Interviewer: What is the starting design, and how does it sit on its target? The target is a DUF1893 domain-containing protein from Borreliaceae, possibly just one domain of it, and the binder is a nanobody.

Target: MISGLNPTLRLFKDHKILYSNMERGLKPLLEVDNFINKYIQNKEGLEIYDKVVGKAAAVIIYNIGLQNVQAGVVSQPAKDFLESRGIKVAYKKLVEKINDRAESLIESLENPEEVYKYMIKRGIIVNNL

Starting nanobody: EVQLVESGGGVVQPGGSLRLSCAASGFTISRAVMYWYRQAAGIERELIASIESVGSTKYVDSVKGRFTISRDNSENTMYLQMNSLRAEDTGLYYCAALRLPSSSPFGPDFKGYWGQGTLVTVSS

The two are predicted to dock like this:
Amino acid sequence: MISGLNPTLRLFKDHKILYSNMERGLKPLLEVDNFINKYIQNKEGLEIYDKVVGKAAAVIIYNIGLQNVQAGVVSQPAKDFLESRGIKVAYKKLVEKINDRAESLIESLENPEEVYKYMIKRGIIVNNL
Amino acid sequence: EVQLVESGGGVVQPGGSLRLSCAASGFTISRAVMYWYRQAAGIERELIASIESVGSTKYVDSVKGRFTISRDNSENTMYLQMNSLRAEDTGLYYCAALRLPSSSPFGPDFKGYWGQGTLVTVSS
């Protein structure tokens, strides 16, 4: 239940909010990928805000092809991953890790493809989205 | 000064229709994400529909196919067409806006703005 306008994910460019989502988890990132493919002609200057960015979220953001990420909270492994791929990361809070067992296992994986396969295999995300 | 003013609420029989309006001033709705929320007695406000700056729309399952959100950018006004109304649609309907994205994680004030609400009563 939402008591105010506090989206977990926002997509914006040129001083406009293009997309927002209130749902928790990784599904909003998959939905915004579909939104970008449908409505966005040019990803240049496109920015994403996500309330919590762990490594799973970071890998999805990378695969979407975004270059600018703002986070409420970002984990050190997520930040390292994104920056190693040339993606700019701004954040309100940096934490050592996200307290989530799935995130701990994902943090040791270096290959984005392996991370996706792991997430699908464990039911963290659904491949048919 | 930002203002959102809802209108169009009223009493209607089940199966009936209403069209709600949300007139905005102090900002341009085409640069924002606009929302309709409703609040039934005794519960918190719930999001029911939204329209993004590009014109794309989203709905909760309970209103899909029955409600249509739209906007007229020249009038700076958002609408909610409500068809096939049911008793459970009774409530206070609010428009809301999230304006101006921020490029800064420290102070992006994505604070929403709220209207005063317009009452919809579906009597059965």

Designer: All the structures and binding effects here are computed, and none is measured. Numbering runs sequentially along each chain, without an antibody scheme.

In CDR1, the binder's R31 lies against target K16 and its V33 against target I17, while Y35 touches target L5 and M22 and hydrogen-bonds to S20. CDR2 meets the target's I17 to Y19 strand and its helical F35 and Y39. In CDR3, L98 and F110 share target R10 and I17, while F106 and P108 reach target K92. Framework residues Y37 and W114 also meet target L5.

Interviewer: What do R31S and V33Y do together in CDR1?

Designer: Predicted binding is weaker. The mutant has no reliable pose, so what becomes of the contacts with target K16 and I17 is unclear. Tyrosine may crowd the strand, but either substitution could be responsible.

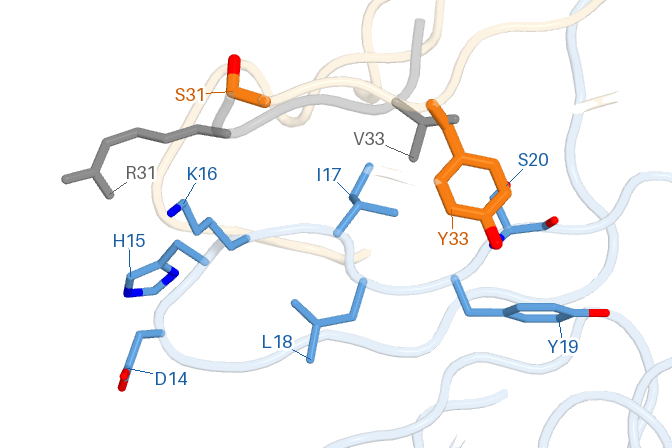
V33Y and R31S near target D14 to S20, with old side chains gray, new ones orange and target residues blue. Dashes in these pictures mark polar contacts in a single prediction; the discussion ignores those that don't recur across predictions.

Interviewer: And P108Y, in CDR3?

Designer: It ranks higher and becomes the parent, the design that further substitutions build on. Proline touches only target K92, whereas tyrosine adds Y49 and Y91, plausibly because its broad ring reaches those aromatic neighbours. Elsewhere in the loop, L100 gains target F12, and P101 and S104 make backbone hydrogen bonds to target H15.

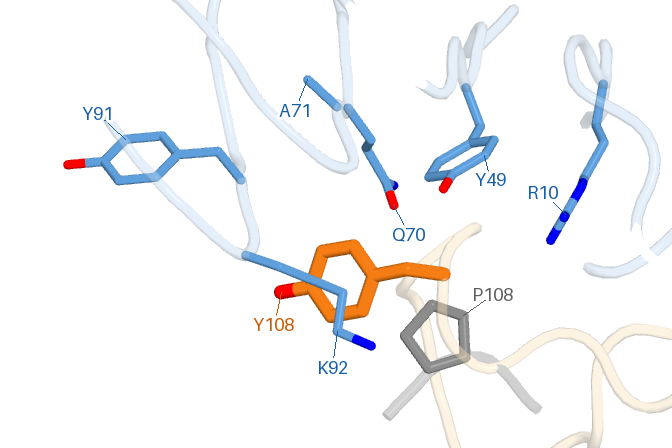
P108Y with target Y49, Q70, Y91 and K92.

Interviewer: How about S104Y with Y108N?

Designer: The ranking is about level, and the parent stays. Asparagine keeps target K92 but loses the two tyrosines. The binder's Y104 lies against target F12 and H15 and hydrogen-bonds to E47, and its F106 picks up target A90 and Y91. Gains and losses may cancel.

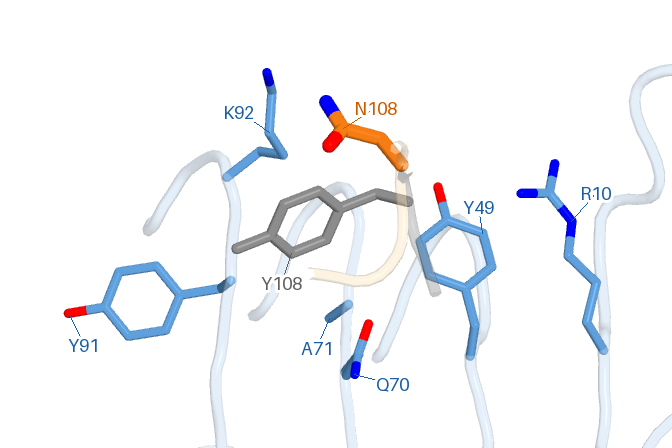
Y108N with target Y49, Q70, Y91 and K92.

Interviewer: What comes of R31D and P101T?

Designer: Predicted binding is stronger, and both are carried forward. Aspartate gives up arginine's hydrogen bond to the backbone of target D14, but keeps the K16 contact and the backbone bond with I17. A negative charge may suit that lysine better. T101 loses the bond to target H15 and has no lasting contact, while binder L100, Y108 and F110 gain target I17, F12 and Y49, respectively. CDR3 seems to resettle, and neither substitution can take the credit alone.

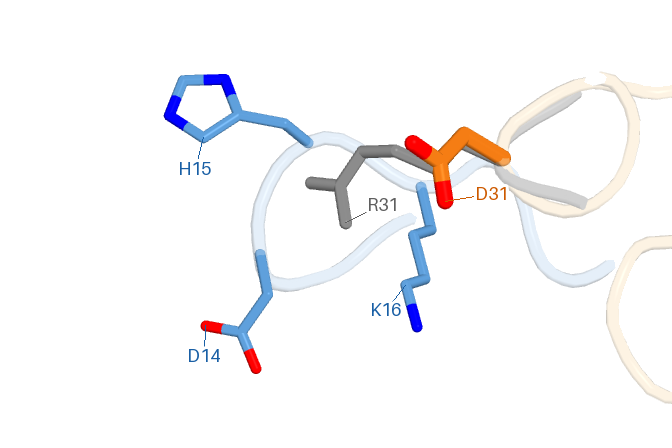
R31D beside target D14, H15 and K16.

Interviewer: What if that aspartate becomes asparagine, D31N?

Designer: That is predicted to be harmless, with no advantage, so D31 stays. Both residues touch target K16 and bond to I17 through the backbone, which suggests that a negative charge is not essential here.

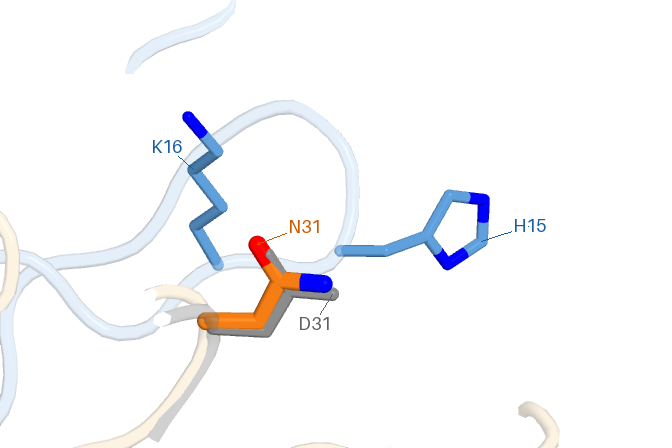
D31N beside target H15 and K16.

Interviewer: And Y108F?

Designer: It ranks about the same, and tyrosine is retained. In this parent the ring lies against target F12, H15 and E47, and phenylalanine does likewise, so the ring appears to matter more than the hydroxyl. A new salt bridge from binder K58 to target E31 brings no evident gain.

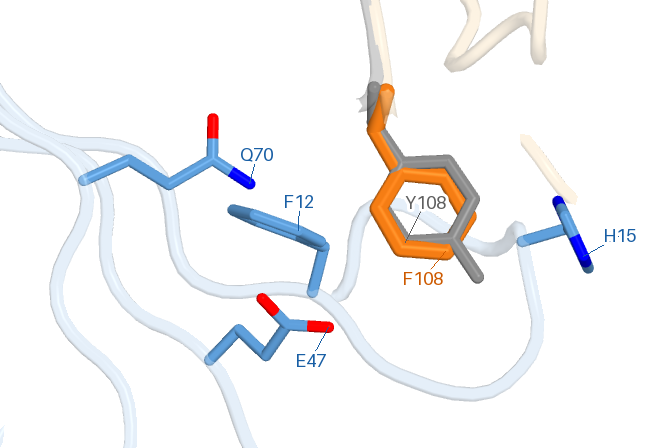
Y108F with target F12, H15, E47 and Q70.

Interviewer: How does Y108E fare with G112H, also in CDR3?

Designer: The mutant ranks far lower. Glutamate holds none of the ring's contacts, although H112 now touches target L5 and hydrogen-bonds to its backbone. Losing the ring and bringing a negative charge towards target E47 is a plausible cause, but replacing a flexible glycine could also cost something.

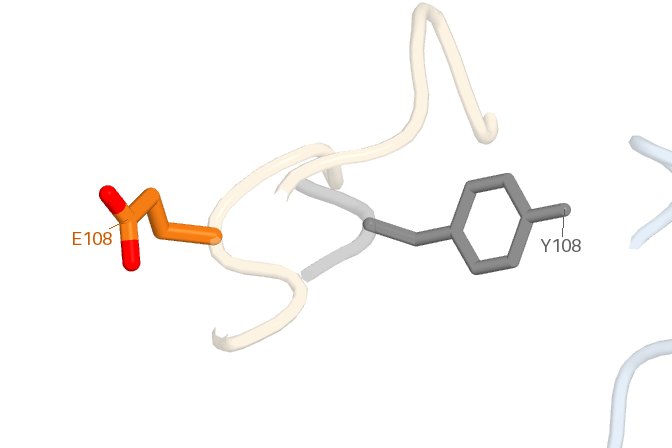
Y108E, with the old binder laid onto the new pose and no target residue drawn.

Interviewer: What about L98W, early in CDR3?

Designer: Predicted binding is much weaker. Leucine fits against target P7 and I17, and with tryptophan no dependable pose emerges. The space probably cannot take such a large, rigid ring.

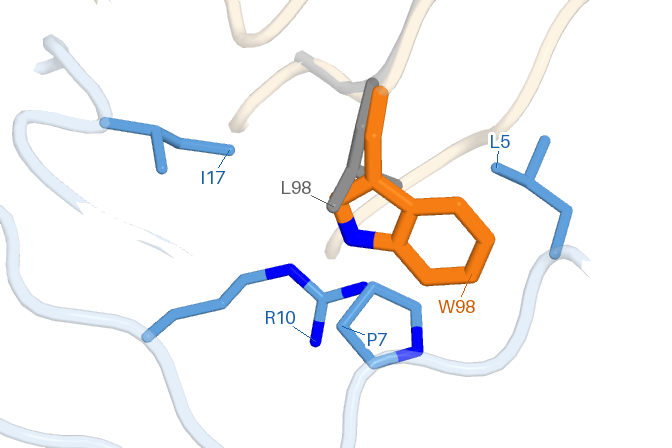
L98W among target L5, P7, R10 and I17.

Interviewer: And L100S?

Designer: It is predicted to be harmful. Leucine spans target F12, H15 and I17, while serine loses F12. A short polar side chain presumably covers this largely hydrophobic patch less well.

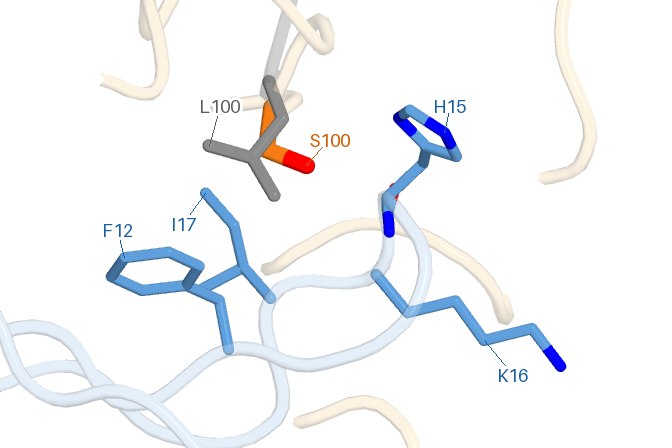
L100S with target F12, H15, K16 and I17.

Interviewer: Back in CDR1, what does V33F do?

Designer: This mutant ranks lower. Valine touches only target I17, and phenylalanine extends along L18, Y19 and S20 as well, but binder K58 loses its hydrogen bond to the backbone of target S20. The extra bulk may disturb how neighbouring residues sit, so touching more of the target need not mean fitting it better.

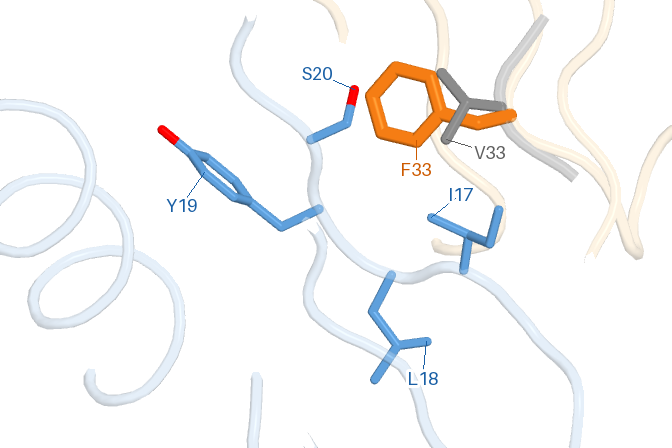
V33F along target I17, L18, Y19 and S20.

Interviewer: What happens with A97V, at the base of CDR3?

Designer: It is predicted to be helpful and joins the parent. Its own contacts don't explain why, since alanine and valine both merely graze target L5. Elsewhere, binder V33 gains target Y19 and binder Y37 gains target S3 and G4, while D31 loses its backbone bond with target I17 and A96 leaves target L5. Valine may act indirectly, by adjusting how the nanobody sits.

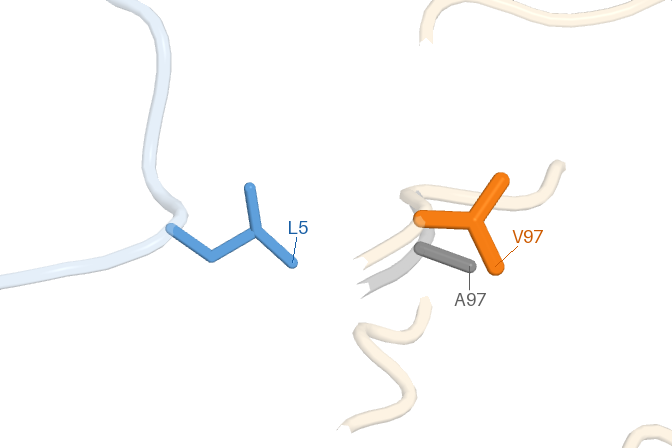
A97V near target L5.

Interviewer: On that parent, what about V33W?

Designer: Predicted binding is far weaker. Valine rests on target I17 and Y19, whereas the tryptophan mutant cannot be placed with confidence. Together with the phenylalanine mutant and, less directly, the tyrosine one, this suggests little room for a ring.

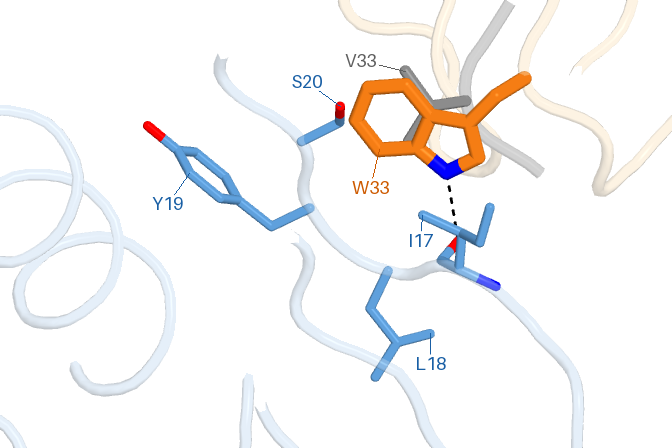
V33W along target I17, L18, Y19 and S20.

Interviewer: And Y35R in CDR1, paired with L100F?

Designer: The pair ranks much lower. In the parent, Y35 meets target L5, S20 and M22, and L100 covers target F12, H15 and I17. The mutant gives no trustworthy pose to compare. Arginine may put a charge among hydrophobic residues, or phenylalanine may fit poorly.

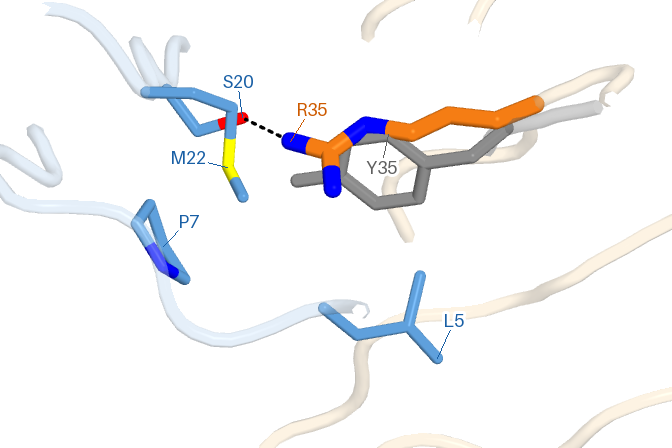
Y35R with target L5, P7, S20 and M22.

Interviewer: What if Y35R comes with V97P instead?

Designer: That is predicted to be very harmful too, and again the pose is uncertain. Valine only brushes target L5, but proline could distort the base of CDR3. Arginine is the common suspect in these two mutants, though it is never tested alone.

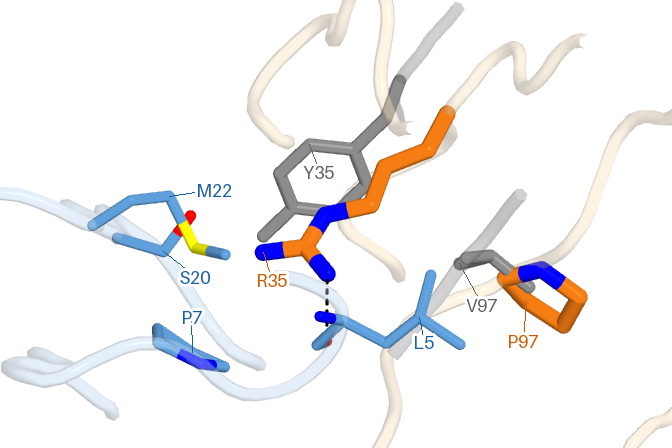
Y35R and V97P with target L5, P7, S20 and M22.

Interviewer: How do Y35F and L100Q fare?

Designer: Predicted binding is weaker, so the parent stands. Phenylalanine keeps target L5 and M22 but lacks the hydroxyl that bonds to S20. Glutamine keeps target H15 and I17 but, like serine, loses F12. Binder L98 also loses target R10 and I17. Either substitution, or both, could account for the drop.

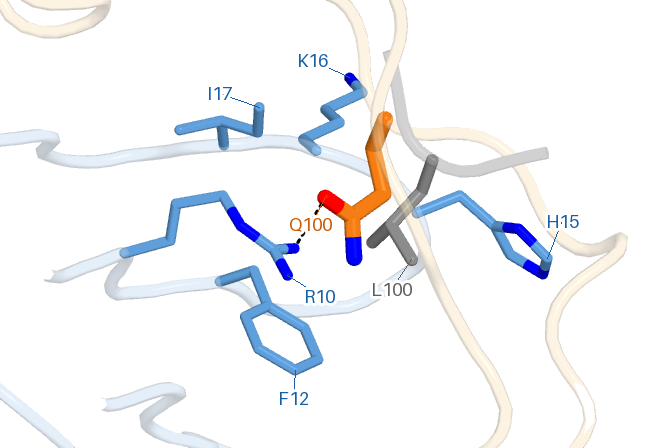
L100Q with target R10, F12, H15 and I17.

Interviewer: Which design is best overall?

Designer: The one carrying R31D, A97V, P101T and P108Y. It ranks far higher than the start, and its interface is predicted with confidence.

Its sequence: EVQLVESGGGVVQPGGSLRLSCAASGFTISDAVMYWYRQAAGIERELIASIESVGSTKYVDSVKGRFTISRDNSENTMYLQMNSLRAEDTGLYYCAVLRLTSSSPFGYDFKGYWGQGTLVTVSS

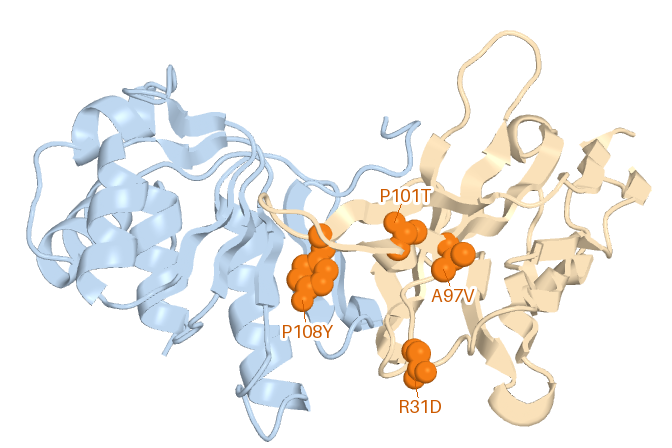
The whole final complex, with the target pale blue, the binder pale orange and side chains that differ from the start as orange spheres.

Interviewer: So what does this target want from a binder?

Designer: The predictions favor hydrophobic cover from CDR3 over the target surface around F12 and I17. That means leucines at binder positions 98 and 100 and an aromatic ring at 108, where tyrosine and phenylalanine do about equally well. In CDR1 they favor a compact valine at 33, and tyrosine at 35, whose ring meets target L5 and M22 while its hydroxyl bonds to S20. Binder D31 forms a salt bridge with target K16 in the final model, though asparagine does as well in an earlier parent. Valine is preferred to alanine at 97, probably for indirect reasons.

The binder's F110, its CDR2 along target L18, Y19 and the helix, and its framework against target M1 to L5 complete the interface, though no substitution tests them.

The predictions argue against aromatic bulk at binder position 33, tryptophan at 98 and a small polar residue at 100. Arginine at 35, proline at 97 and glutamate at 108 also look risky, but that evidence comes only from paired substitutions.